# Fitting a Minibinder to a Syntrophaceae Carrier Domain

An exposed methionine stands out at the binding site of this target, a carrier domain-containing protein from Syntrophaceae, of which the sequence below may be a single domain. A helical minibinder of 72 residues was varied against this site, with each variant built from the running best and compared with it. All structures and outcomes were computed, and none was checked by experiment.

Target sequence: MNETILTTIKGGIMDLFPDVGKIPITPQMRLGDIPDYDSMAAVNLQVFLEERFPLKVSLDMLTEDMTLGELIEYIGRYVKNN

Starting binder: PSELERVIAFIEKQVGRLERKVEDPGADREQLAQQISILIDYIKKHYKKAGGKSPELKELLEKAEALLKKVQ

Computed backbone of the complex, before any changes:
Amino acid sequence: MNETILTTIKGGIMDLFPDVGKIPITPQMRLGDIPDYDSMAAVNLQVFLEERFPLKVSLDMLTEDMTLGELIEYIGRYVKNN
Amino acid sequence: PSELERVIAFIEKQVGRLERKVEDPGADREQLAQQISILIDYIKKHYKKAGGKSPELKELLEKAEALLKKVQ
């Protein structure tokens, strides 16, 4: 379950941020590890997540300090409760 | 492609997506306004970085500003 979410997000991150391919995309990766992560990058990620998952994602959540693992857990809880 | 060309292509993709979403009656208009505003600031940043001389970025900025007015 979390593996499927991870695979979807990993693929999306590689598509959205081609330069990220130089670092491992793991649950420990922080969003701030994405090269040039800024407000526009957060919007890009928000759009991707809301297109792929039936959930709302605020930009306040997509901070530089958030890890991929935390994001995956959020998605998993939301999908399970809705 | 150069850094500027990649930035332009990225912005073109975002403008195209937003043009479609603005016409979607189910779309969250406040969220779109926020996204368009962030895109406008992003375009302005790169326009200044390009020396205020990129006709492609100027055109994209005008499109994004028009989209913001349309959604507000």

In the starting model, binder residues F10 and Q14 of helix 1 and I38, L39 and Y42 of helix 2 surrounded that methionine, target M40. The interface continued across target V43, V47 and L59, with polar links to target Q46, E50 and K56. All mutations below are in the binder.

## 1. Q35->W/L39->V

With Q35->W/L39->V in place, the target was predicted to be engaged far worse than by the starting design. In helix 2, Q35 had rested against target V43 and hydrogen-bonded to target Q46, while L39 had touched target M40. The variant could not be placed reliably on the target. Tryptophan may have been too bulky, or valine too short, and neither was kept.

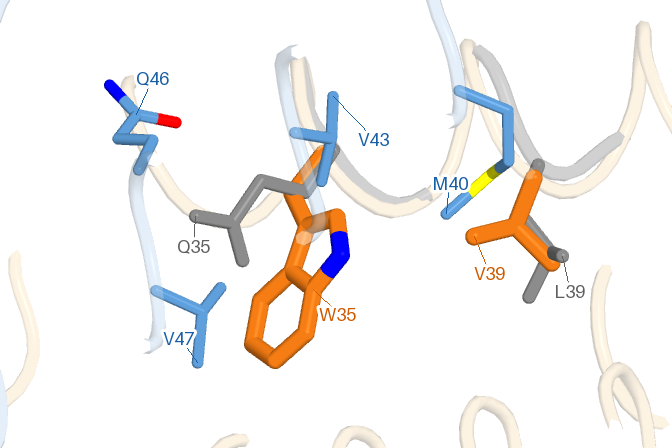
Q35->W/L39->V laid onto the earlier pose near target M40, V43, Q46 and V47, with old side chains gray, new ones orange and target residues blue. In every panel, a dashed line is a polar contact in that particular model; the text follows the consensus of the predictions, so the two can differ.

## 2. R17->Q/L39->N

For R17->Q/L39->N, the computed result was a large loss of binding relative to the running best. R17 in helix 1 had lain against target V47, and L39 against target M40, but no dependable binding mode remained. Shorter, polar amides probably covered these nonpolar side chains poorly, although the two effects were not separated.

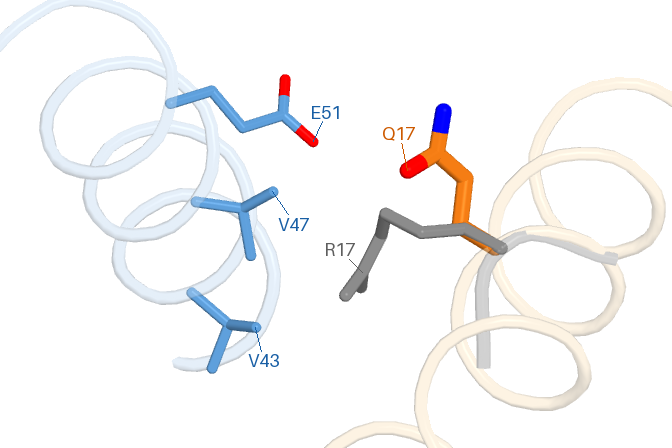
R17->Q laid onto the earlier pose, with target V43, V47 and E51.

## 3. D28->N/Y42->F

With D28->N/Y42->F, the modelled association seemed to deteriorate sharply, and the binder's position became uncertain. Loop residue D28 had formed a salt bridge with target K56, and Y42 had leaned on target M40. Both mutations roughly preserved shape, suggesting that the lost charge, the lost hydroxyl or both mattered.

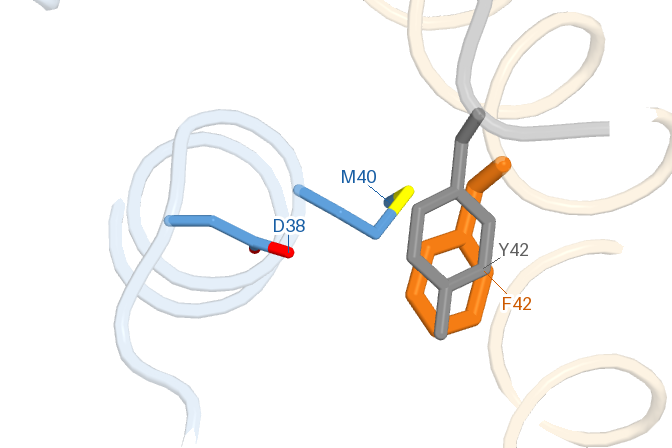
Y42->F beside target D38 and M40.

## 4. F10->Y/Q31->F/Q35->E/L39->I

F10->Y/Q31->F/Q35->E/L39->I pushed predicted binding steeply downward, leaving no well-defined complex. F10 had contacted target M40 and N44, L39 had also met M40, and Q31 and Q35 had hydrogen-bonded to target E50 and Q46, respectively. Phenylalanine cannot replace an amide's hydrogen bond, and the new glutamate may have been repelled by target E50, but any of the four could have contributed.

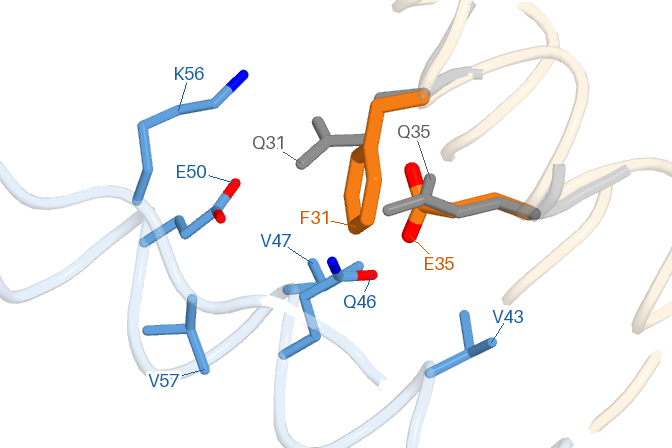
Q31->F/Q35->E laid onto the earlier pose, with target residues including V43, Q46, E50 and K56.

## 5. L18->N

According to the prediction, L18->N made the binder far worse at holding the target. L18 in helix 1 had made no persistent contact with the target, yet the variant had no clear placement. The contacts did not explain this, and the leucine stayed.

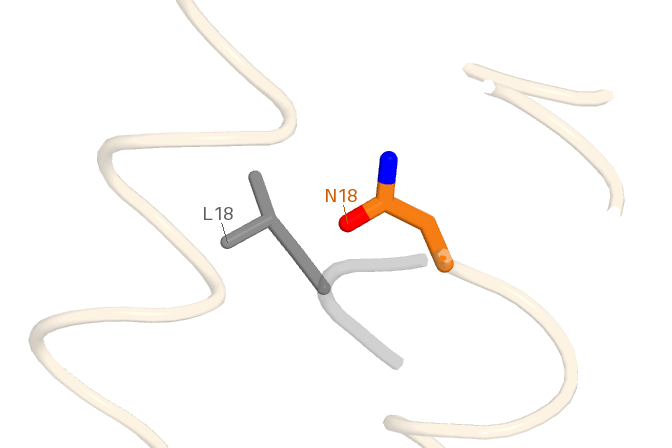
L18->N, with no target residue near enough to draw.

## 6. R6->K/F10->L/R17->M/D28->E

With R6->K/F10->L/R17->M/D28->E, modelled engagement was much poorer than for the running best, and no trustworthy arrangement emerged. R6 had lacked a regular partner, whereas F10 had met target M40 and N44, R17 target V47, and D28 target K56. Glutamate's extra length might have upset the salt bridge, but no single cause could be assigned.

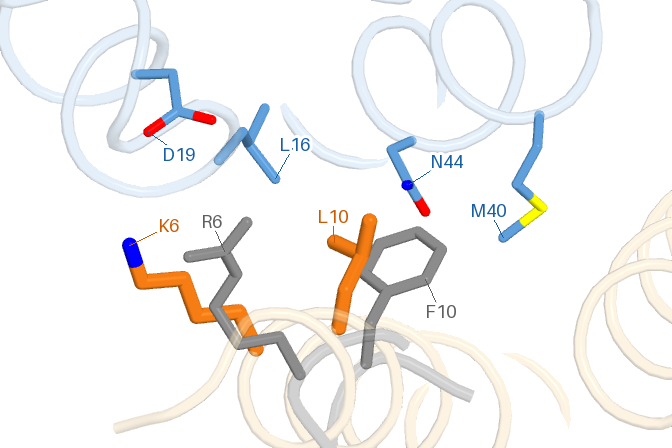
R6->K/F10->L with target L16, D19, M40 and N44.

## 7. V71->A

When V71->A was examined, the result was a large predicted loss of binding. V71, near the end of helix 3, had not been in steady touch with the target, so interface contacts could not account for the variant's uncertain docking. The smaller alanine may have loosened the binder's own packing.

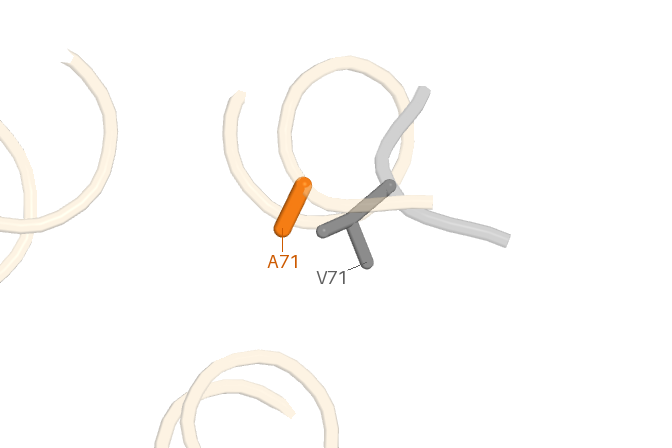
V71->A, with no target residue within drawing distance.

## 8. K45->E

With K45->E, the computed association seemed to weaken greatly, and the binder found no settled position. K45 in helix 2 had only grazed target D38. Reversing its charge plausibly turned a weak attraction into repulsion. The starting design remained the running best.

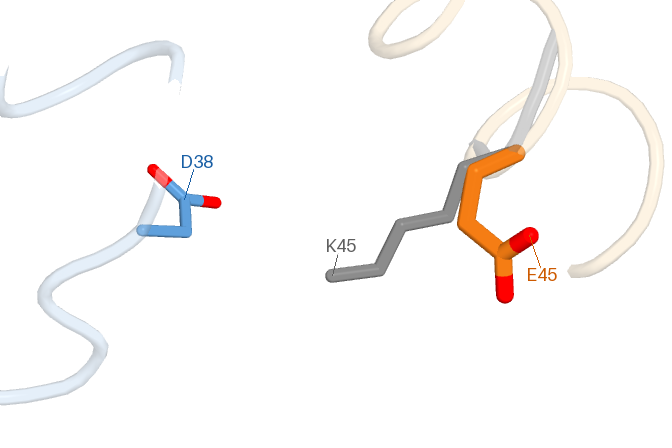
K45->E laid onto the earlier pose beside target D38.

## 9. Q14->F/E65->K/A66->K/K69->E

Q14->F/E65->K/A66->K/K69->E moved predicted binding upward. Q14 had touched only target M40, whereas F14 spread across target M40, V43, N44 and V47. Binder R17 also gained a salt bridge with target E51.

An aromatic ring covering a largely nonpolar patch offered the simplest explanation. The helix 3 positions had no lasting target contact before or after, but an indirect contribution could not be excluded. All four mutations were carried forward.

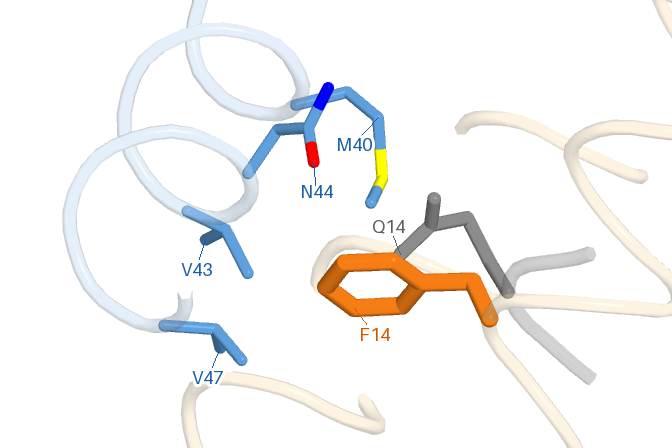
Q14->F with target M40, V43, N44 and V47.

## 10. D28->T/I38->R

D28->T/I38->R was predicted to leave the binder much less able to hold the target, and the complex was poorly defined. D28 had paired with target K56, and I38 had nestled against target S39, M40 and V43. Threonine removed the charge needed for that salt bridge, while arginine probably brought an unwelcome one into a mostly hydrophobic contact.

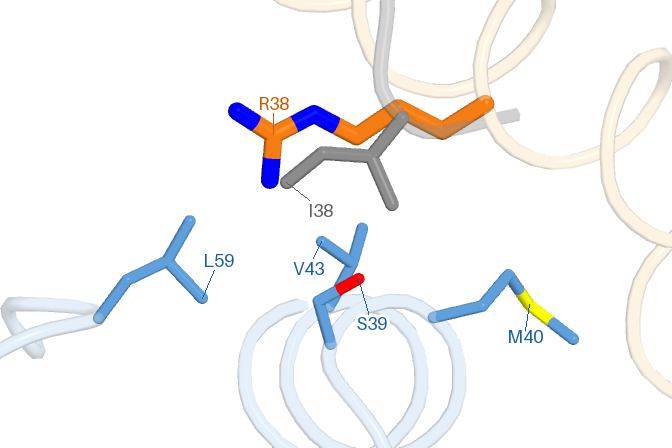
I38->R with target S39, M40, V43 and L59.

## 11. F10->L/Q35->H/I38->L/K45->E

With F10->L/Q35->H/I38->L/K45->E in place, the target was engaged far worse in the model, with no reliable orientation. The mutations altered the partners of target M40 and N44 (F10), V43 and Q46 (Q35), and S39, M40 and V43 (I38). K45->E, near target D38, had already been damaging alone and might have sufficed here. The set was discarded.

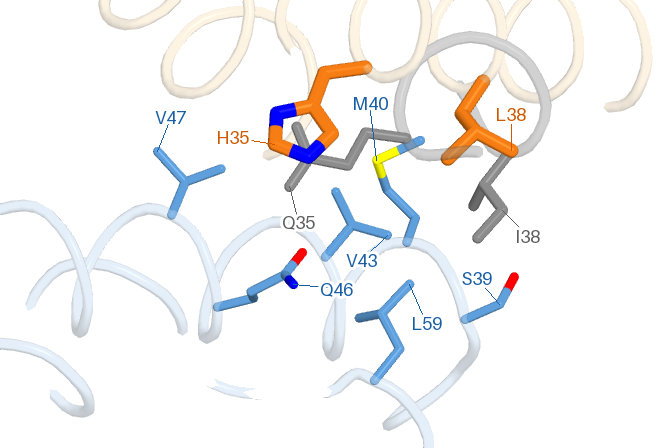
Q35->H/I38->L with target residues including S39, M40, V43 and Q46.

## 12. F14->M

For F14->M, the computed result was a gain in binding over the running best. M14 retained contact with target M40 and N44 but gave up V43 and V47. Meanwhile, binder R17 settled against target V47, and binder K21 formed a salt bridge with target E50. The flexible, still hydrophobic methionine may have let these helix 1 neighbours fit better. This variant became the running best.

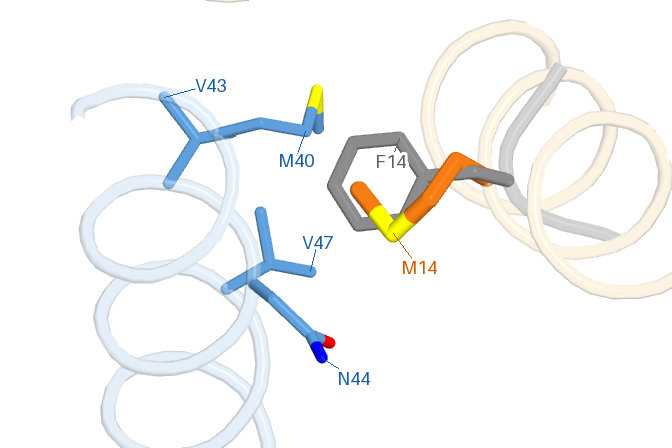
F14->M with target M40, V43, N44 and V47.

## 13. M14->F/L18->N

With M14->F/L18->N, the predicted association seemed to improve, and both mutations were kept. F14 reached target V47 as well as M40 and N44, while N18 lost the faint contact L18 had made with target V47. Binder R17 lost a hydrogen bond to target N44 and its salt bridge to target E51, and binder K21 parted from target E50, so the contacts did not readily explain the gain.

This design differed from variant 9 only by L18->N and ranked above it. The mutation that had been so harmful in variant 5 therefore helped here, perhaps because phenylalanine now stood one helical turn away.

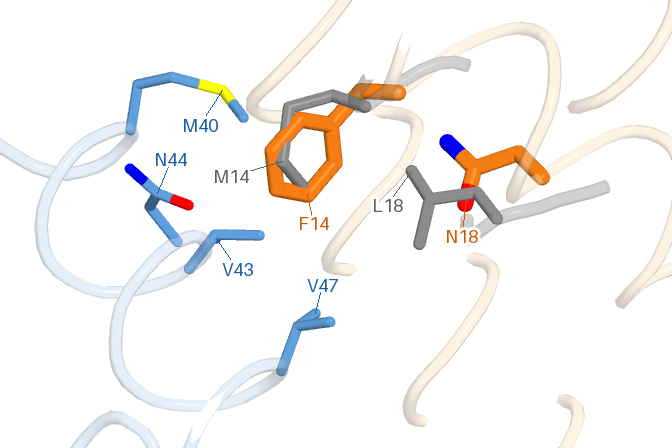
M14->F/L18->N with target M40, V43, N44 and V47.

## 14. F10->T/F14->I/D28->N/Q31->E

F10->T/F14->I/D28->N/Q31->E drove expected binding far down, and no credible complex was found. Both phenylalanines had contacted target M40 and N44, with F14 also reaching V47, and smaller, beta-branched residues probably covered less. D28->N also removed the charge facing target K56, while Q31->E set an acid against target E50. The individual effects were unresolved.

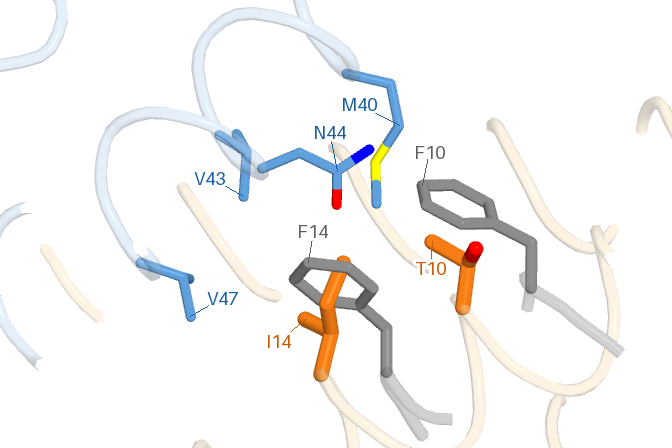
F10->T/F14->I with target M40, V43, N44 and V47.

## 15. F10->L

According to the prediction, F10->L made the binder better at holding the target. F10 had pressed against target M40 and N44, which L10 only brushed, but binder F14 gained contact with target V43. The smaller side chain may have given the neighbouring ring room to settle. The mutation was kept, and the losses in variants 6 and 11 presumably reflected its companions or the different background.

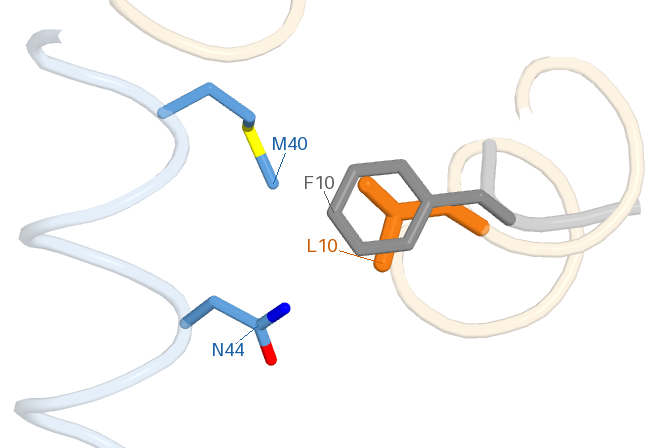
F10->L beside target M40 and N44.

## 16. L10->Y/Q34->M

With L10->Y/Q34->M, predicted engagement fell far below that of the running best, and the binding geometry became unclear. L10 had lightly touched target M40 and N44, and Q34 in helix 2 had rested on target L59. Tyrosine may have crowded binder F14, although losing the amide at position 34 could also have mattered. Neither mutation was retained.

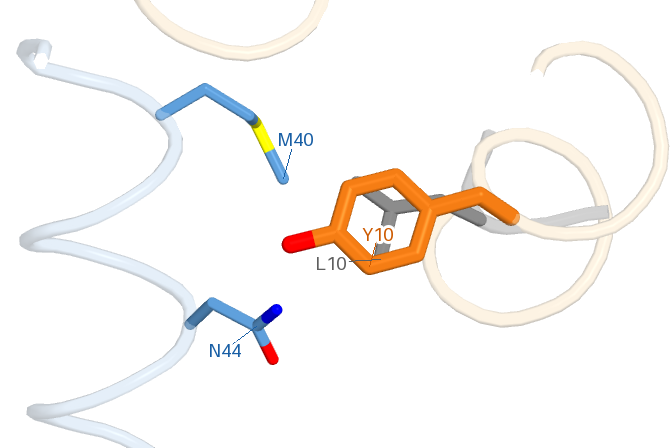
L10->Y laid onto the earlier pose beside target M40 and N44.

## The final design and the target's preferences

Variant 15 was the best overall, with predicted binding far better than that of the start. It carried F10->L/Q14->F/L18->N/E65->K/A66->K/K69->E, and its interface was modelled with confidence.

Final binder: PSELERVIALIEKFVGRNERKVEDPGADREQLAQQISILIDYIKKHYKKAGGKSPELKELLEKAKKLLEKVQ

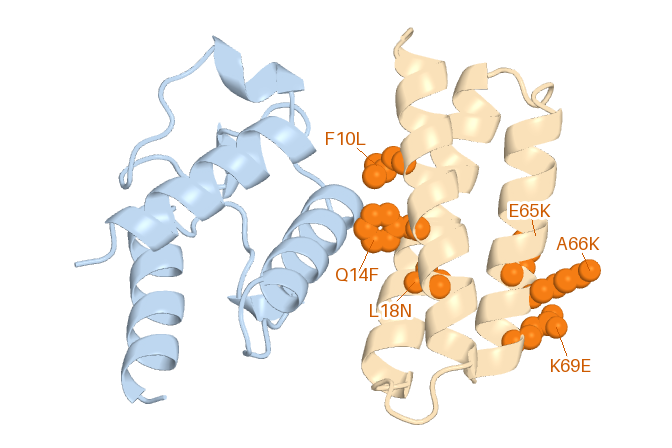
The final complex, with the target pale blue, the binder pale orange and side chains that differ from the start as orange spheres.

The predictions favored a hydrophobic enclosure for target M40 that extended over target V43 and V47. Binder I38, L39 and Y42 supplied one side, and phenylalanine or methionine at position 14 the other. Alongside F14, leucine was preferred to phenylalanine at position 10, and asparagine to leucine at position 18, although N18 was harmful in the starting background.

Around this core, the favored binder kept an acidic D28 for target K56, the neutral amides Q31 and Q35 for target E50 and Q46, and the long side chains of R17 and Q34 against target V47 and L59. The predictions argued directly against glutamate at binder position 45 and alanine at position 71. They also disfavored tyrosine at 10, arginine at 38 and replacements of D28, Q31, Q35 or L39, though these were tested only in combination with other mutations.